Researcher: The target is a Flavobacteriaceae response regulator containing a CheY-like receiver domain and an HTH DNA-binding domain, though this sequence may cover just one domain. The binder is a nanobody.

Target: MKTINAICLIDDDPITIFSVKKLIEVTKITQQVISFNNGIEALDYYKNTSTELFPTLILLDLNMPIIDGWEFIDAFSKLEISKKTFIYILTSSINPEDIKKVDEYDKKHPFSIKHLIKPVTKEKLNELAISICN

Starting design: QVQLQESGGGLVEAGGSLRLSCLGSGLFLSLKSIGWFRQAPGKEREFVASISRSGSSTNYADSVKGRFTISRDNAKNTVYLQMSSLKPEDTAVYYCAGLSPEQGPVWGQGTQVTVSS

How does the starting design sit?

Modeller: All structures and outcomes here are computed predictions, untested by experiment. Numbering is sequential along each chain, not by an antibody scheme.

The binder's Ser33, Phe37, Phe47 and Ser50 gather around Ile66 in a target loop. Leu99 and Pro105 in CDR3, with framework Trp107, cover a target helix bearing Ile40 and Leu43. Framework Arg45 forms a salt bridge with the target's Glu41.

Researcher: Tell me whether G98P, in CDR3, affects binding.

Modeller: It seems to: predicted binding weakens sharply. Gly98 only grazes the target's Ile40, and with proline there is no reliable pose. Proline may restrict a backbone that needs glycine's freedom. The starting design stays.

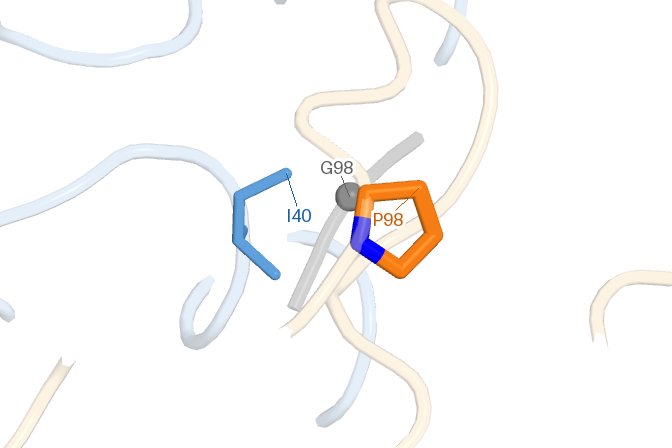
G98P overlaid on the earlier pose near target Ile40, with the old side chain gray, the new one orange and target residues blue. Throughout, dashed lines are the polar contacts of just the one model drawn; the text follows the consensus of the predictions, so the two can differ.

Researcher: If G35R, G98Y and L99R were made, would you call the result stronger or weaker?

Modeller: Much weaker, as modelled, so they are dropped. Gly35 in CDR1 and Gly98 make little contact, while Leu99 rests against the target's Ile40, Leu43 and Ile67. The variant cannot be placed confidently. Bulk and charge may suit this greasy patch poorly, but no one substitution can be blamed.

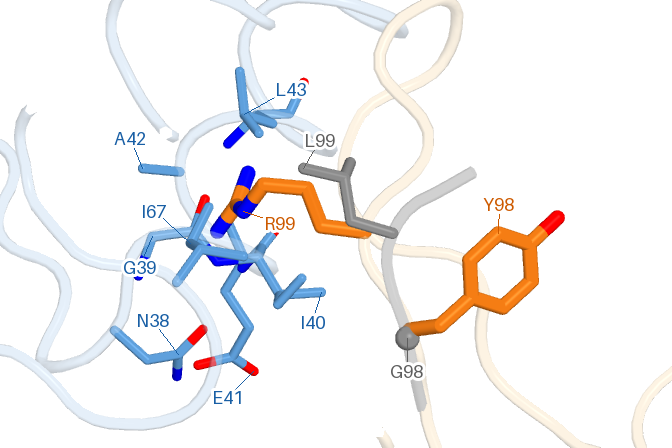
L99R and G98Y overlaid on the earlier pose near target Ile40, Leu43 and Ile67.

Researcher: Is S50G, in CDR2, predicted to improve on the best design so far?

Modeller: Yes, a predicted improvement, and it is carried forward. Ser50 lies against the target's Ile66, whereas glycine hardly reaches it. Reduced contact does not itself explain a gain, though removing a polar hydroxyl beside a hydrophobic residue may help.

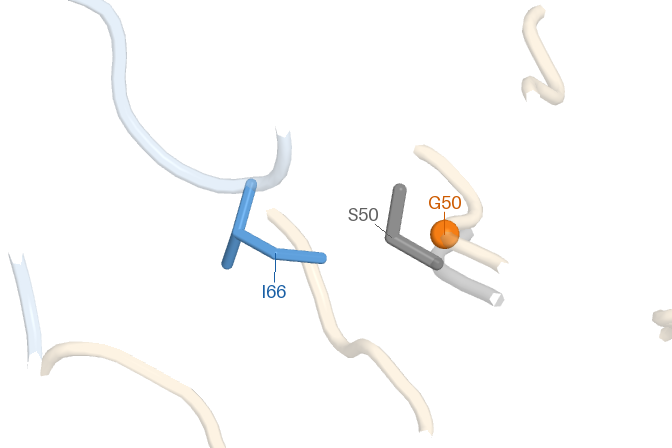
S50G beside target Ile66.

Researcher: What's the likely effect of G35V, A97V and P105Y?

Modeller: Likely a large loss in predicted binding, so none is kept. Gly35 skims the target's Ile66, Ala97 in CDR3 skims Ile40 and Ile66, and Pro105 sits on Ile40, Leu43 and Asp44. All three binder residues grow, which could crowd the interface, but there is no dependable pose to show it.

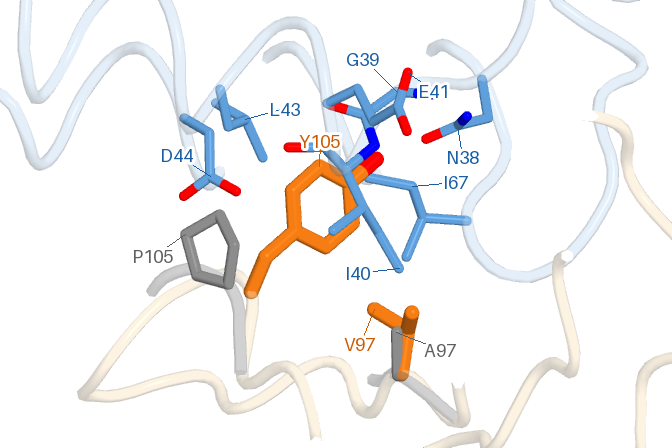
P105Y and A97V overlaid on the earlier pose near target Ile40, Leu43 and Asp44.

Researcher: How would G98Y, P101D and Q103W, all in CDR3, change engagement with the target?

Modeller: They greatly weaken modelled engagement and are discarded. Beforehand, Gly98 and Pro101 brush the target's Ile40 and Lys78 respectively, and Gln103 has a backbone hydrogen bond to its Lys47. Afterwards the pose is uncertain. Each variant replacing Gly98 has fared badly, suggesting that glycine's size or flexibility matters.

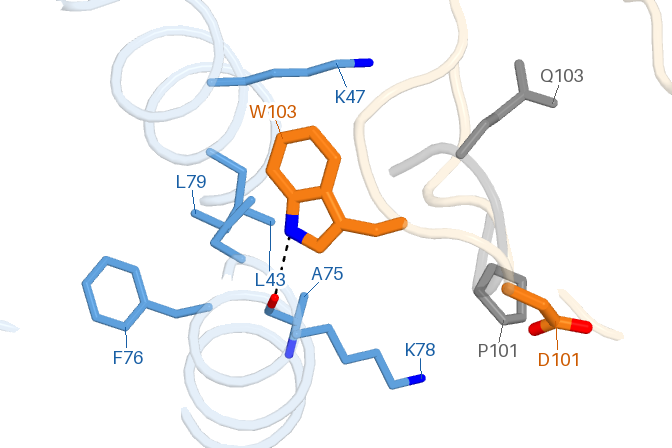
Q103W and P101D near target Lys47, Ala75 and Lys78.

Researcher: Tell me whether S33G, G50S and P105V together affect binding.

Modeller: They seem to: predicted binding improves, and all three are adopted. In CDR1, Gly33 gives up most of serine's contact with the target's Ile66, while the restored Ser50 regains its own. Val105 keeps the target's Ile40 and Leu43 but leaves Asp44, a sensible match for a hydrophobic side chain.

Elsewhere, the binder's Phe37 reaches target Ile40, and its Asn59 reaches target Pro65. Arg45 gains a salt bridge with the target's Asp44, losing its packing against Glu41 and backbone hydrogen bond to Asn37. Gln103 loses its bond to target Lys47. This step cannot apportion the credit.

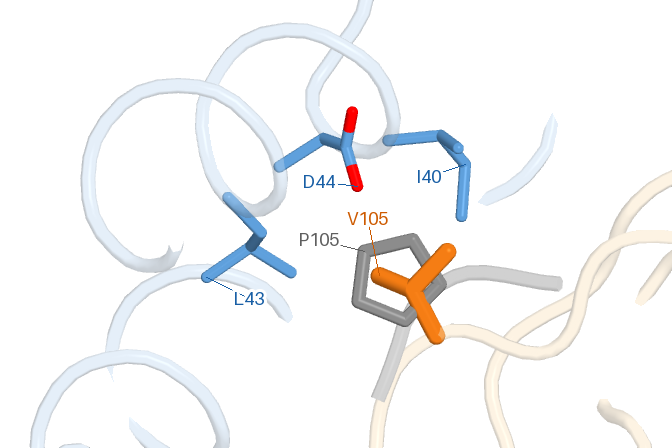
P105V beside target Ile40, Leu43 and Asp44.

Researcher: With L29S, S50G and N59S, would you call the binder stronger or weaker?

Modeller: Stronger, by prediction, making this the best design so far. Position 29 in CDR1 has no consistent target contact either way. In CDR2, Ser59 meets the target's Pro65 as asparagine did, and Gly50 again eases away from its Ile66. S50G helped alone earlier, so it plausibly contributes.

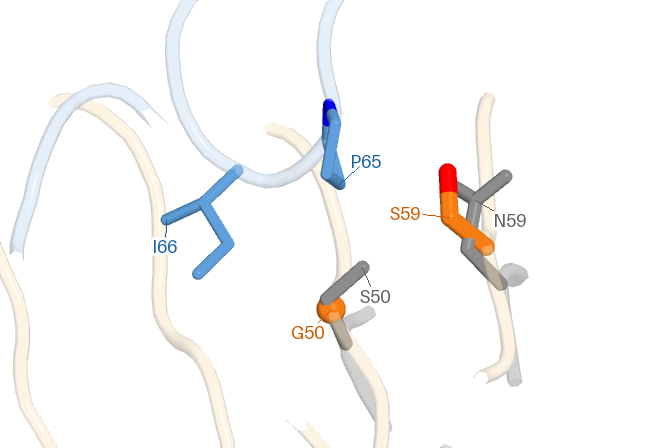
S50G and N59S beside target Pro65 and Ile66.

Researcher: Is the variant with G33S, Q103K and G104E predicted to be an improvement?

Modeller: No, a predicted setback, and it is set aside. Ser33 presses on the target's Ile66 and hydrogen-bonds to its backbone. Lys103 trades a faint contact with target Lys47 for packing against Ala75 and Lys78, while Glu104 newly grazes that Lys47. Leu99 shifts from target Leu43 to Ile40, and Pro101 loses a backbone hydrogen bond to target Lys78. The added contacts may come at the cost of CDR3's fit.

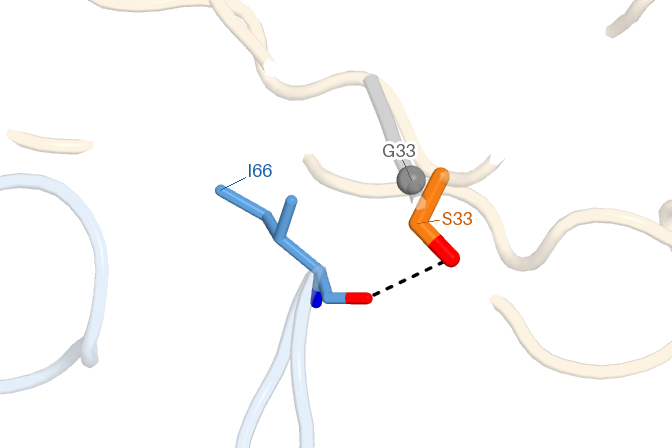
G33S beside target Ile66.

Researcher: What's the likely effect of G35E, S59E and L99A?

Modeller: Likely a loss in computed binding, so they are not retained. Glu35 reaches the target's Asn38, Ile40 and Ile66, where glycine made little contact. Glu59 moves from target Pro65 to Ile66 and sits near the like-charged Asp12. Ala99 keeps target Ile67 but loses Leu43 and Ala75. The binder's Phe37 and Phe47 also shed contacts. Repulsion and lost hydrophobic packing could both contribute.

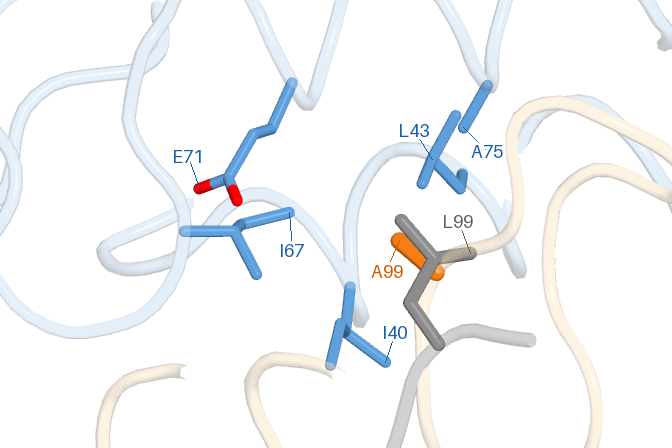
L99A near target Leu43, Ile67 and Ala75.

Researcher: How would L31I, G33S and Q103K change engagement?

Modeller: They are predicted to weaken it greatly and are left behind. Position 31 in CDR1 has no lasting target contact before or after. Ser33 again bonds to the backbone of target Ile66, and Lys103 gains a backbone hydrogen bond to target Lys47. These contacts do not explain the loss.

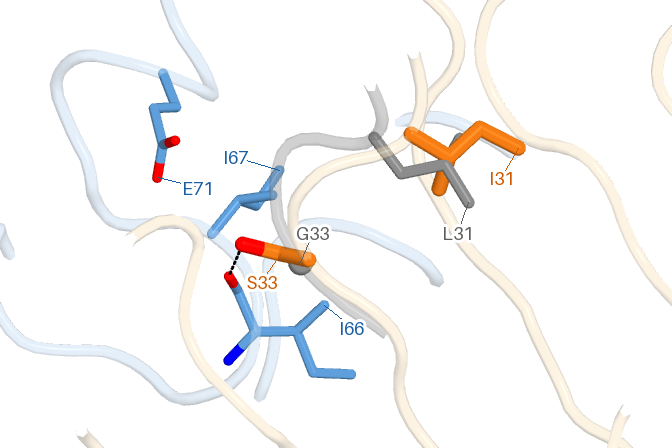
G33S and L31I with target Ile66, Ile67 and Glu71.

Researcher: Tell me whether G33S, E102V and Q103K affect binding.

Modeller: They seem to: expected binding falls steeply, so the best design so far stands. Gly33 and Gln103 touch the target only lightly, and Glu102 in CDR3 has no stable contact. The variant has no trustworthy pose. G33S and Q103K have appeared together each time, leaving their effects entangled.

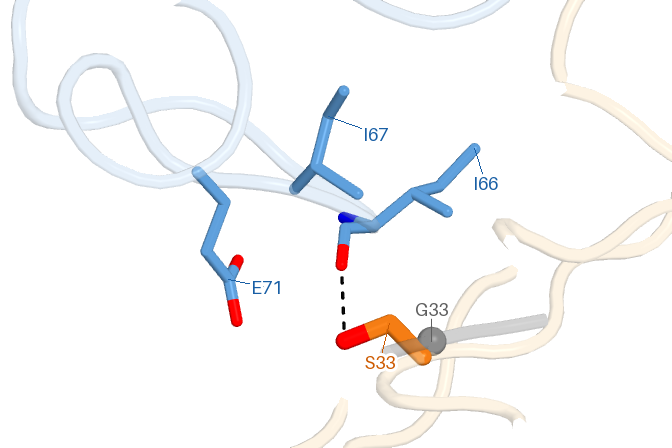
G33S near target Ile66, Ile67 and Glu71.

Researcher: Would G33A, I34M and P101R make a stronger or weaker binder?

Modeller: Far weaker in the prediction, and none is kept. Ala33 adds packing against the target's Ile66, which Met34, like the isoleucine before it, only skims. Arg101 loses proline's backbone hydrogen bond to target Lys78 and brings a positive charge near that lysine. Repulsion there or crowding at position 33 might be responsible.

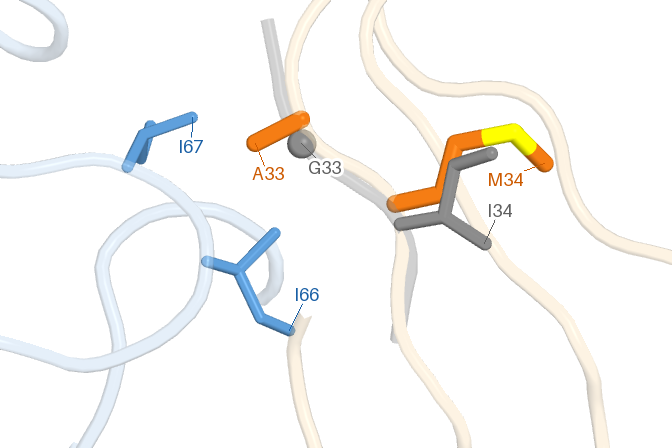
G33A and I34M beside target Ile66 and Ile67.

Researcher: Is G33S alone predicted to improve on the best design so far?

Modeller: No, it is a large predicted setback, so glycine stays. Gly33 lightly touches the target's Ile66 and Ile67, while serine packs against Ile66 and hydrogen-bonds to its backbone. That looks attractive, yet this substitution suffices for a loss and may explain much of the earlier losses that included it. Perhaps glycine allows a closer fit or a more relaxed backbone.

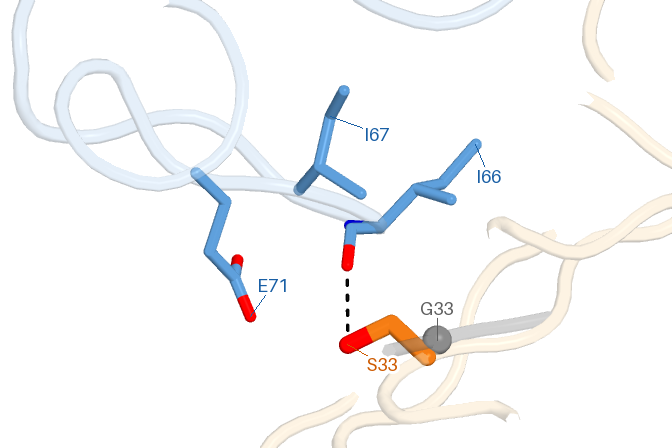
G33S with target Ile66, Ile67 and Glu71.

Researcher: What's the likely effect of L99D?

Modeller: Likely a large loss in modelled binding, so leucine remains. Leu99 nestles among the target's Leu43, Ile67 and Ala75, and the aspartate variant finds no convincing placement. A short, charged side chain would probably cover less of this patch and be costly to strip of water.

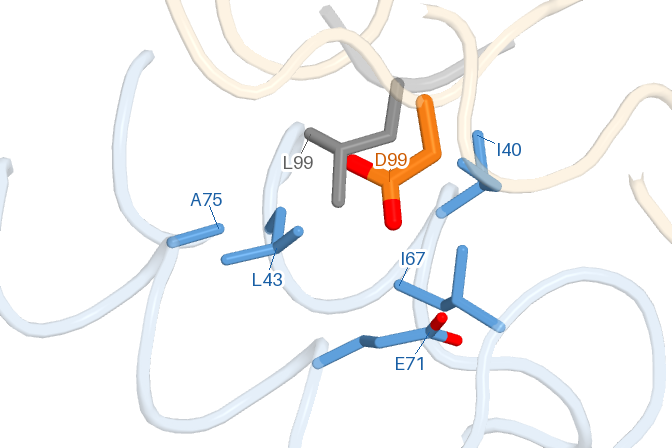
L99D overlaid on the earlier pose near target Leu43, Ile67 and Ala75.

Researcher: How would G33T change engagement?

Modeller: It sharply weakens predicted engagement and is dropped. Like serine, threonine adds packing and a hydrogen bond to the backbone of target Ile66. Arg45 gains packing against target Glu41, while Ser59 loses target Pro65. A side chain at 33 may disturb the binder's seating, even when it bonds well locally.

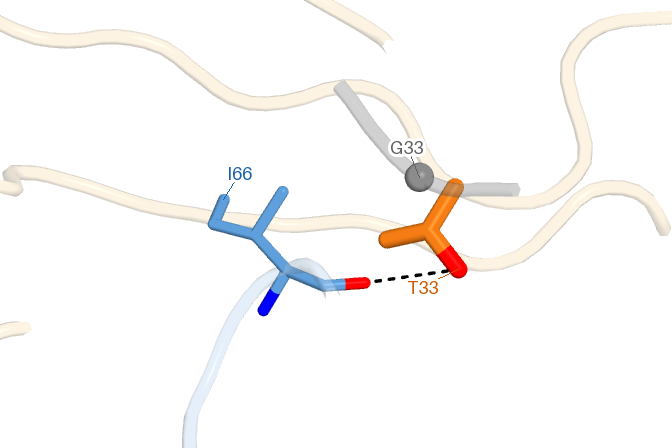
G33T beside target Ile66.

Researcher: Tell me whether L99E affects binding.

Modeller: It seems to: computed binding weakens greatly, and it is not adopted. Glutamate keeps the target's Ala75 but loses Leu43 and Ile67. The binder's Lys32 now meets target Ile67, and Gly33 bonds backbone to backbone with target Ile66, apparently without compensating. The longer acid also fares badly, suggesting that position 99 needs hydrophobic character.

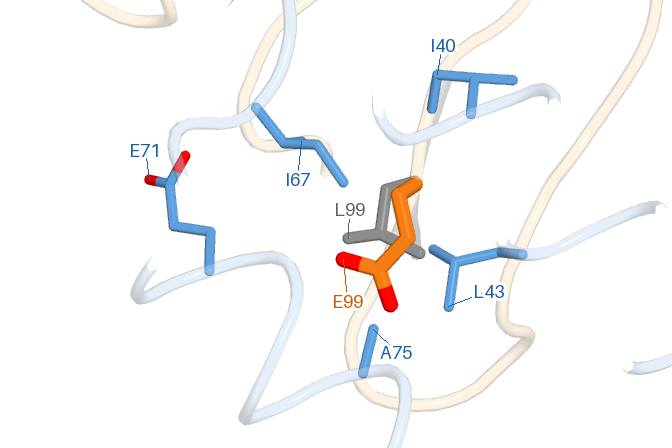
L99E near target Leu43, Ile67 and Ala75.

Researcher: If S29L, S59N and P101R were made, would the result be stronger or weaker?

Modeller: Weaker, as predicted, so they are not kept. The reversions change little locally: position 29 still lacks steady contact, and 59 still meets the target's Pro65. Arg101 preserves the backbone hydrogen bond to target Lys78 but puts like charges together. Repulsion is plausible, though P101R is never tried alone.

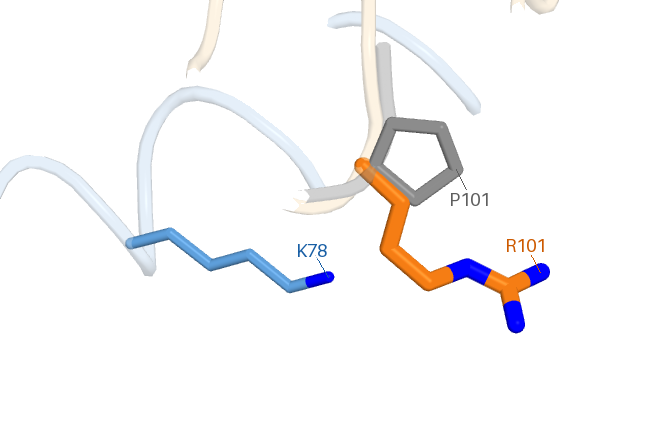
P101R beside target Lys78.

Researcher: Is V105K predicted to be an improvement?

Modeller: No, predicted binding is far poorer, and valine stays. Val105 covers the target's Ile40 and Leu43, whereas lysine leaves the pose unresolved. A long, charged side chain probably suits that hydrophobic pair badly, even with the target's Asp44 nearby.

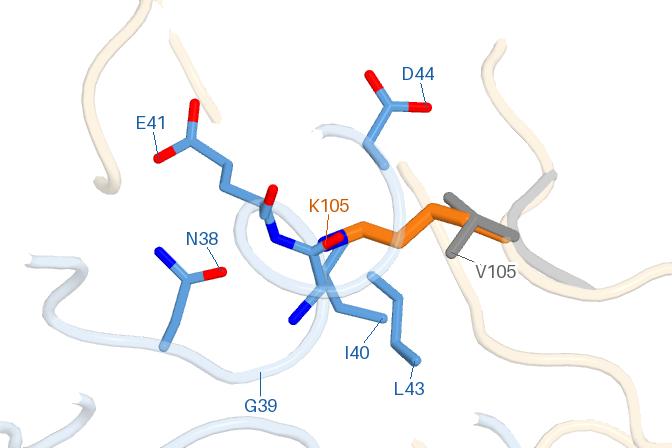
V105K overlaid on the earlier pose near target Ile40, Leu43 and Asp44.

Researcher: Which design comes out best overall?

Modeller: The one carrying L29S, S33G, S50G, N59S and P105V. It is predicted to bind far better than the start, with a confidently modelled interface.

Final design: QVQLQESGGGLVEAGGSLRLSCLGSGLFSSLKGIGWFRQAPGKEREFVAGISRSGSSTSYADSVKGRFTISRDNAKNTVYLQMSSLKPEDTAVYYCAGLSPEQGVVWGQGTQVTVSS

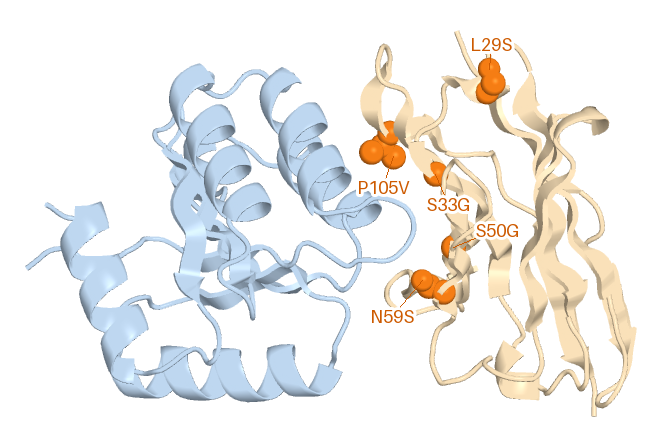
The whole final complex, with the target pale blue, the binder pale orange and side chains that differ from the start as orange spheres.

Researcher: What does this target want from a binder?

Modeller: The predictions favor hydrophobic coverage. The binder's Phe37 and Phe47 flank target Ile66, Leu99 spans target Leu43, Ile67 and Ala75, and Val105 and Trp107 meet target Ile40. Polar contacts accompany these: Arg45 pairs with the target's Glu41 and Asp44, Trp107 hydrogen-bonds to that Asp44, and Pro101's backbone bonds to target Lys78. The framework aromatics and Arg45 are never varied, so their importance is inferred from contacts alone.

Beside the target's Ile66, the predictions favor glycine at binder position 33 and, less strongly, at 50. Serine or asparagine at 59 can meet target Pro65. They disfavor charge at binder positions 99 and 105, and serine or threonine at 33 despite the extra hydrogen bond. Gly98 is best left alone. Enlarging Gly35 or placing arginine at 101 also looks unfavorable, though that evidence comes only from combined substitutions.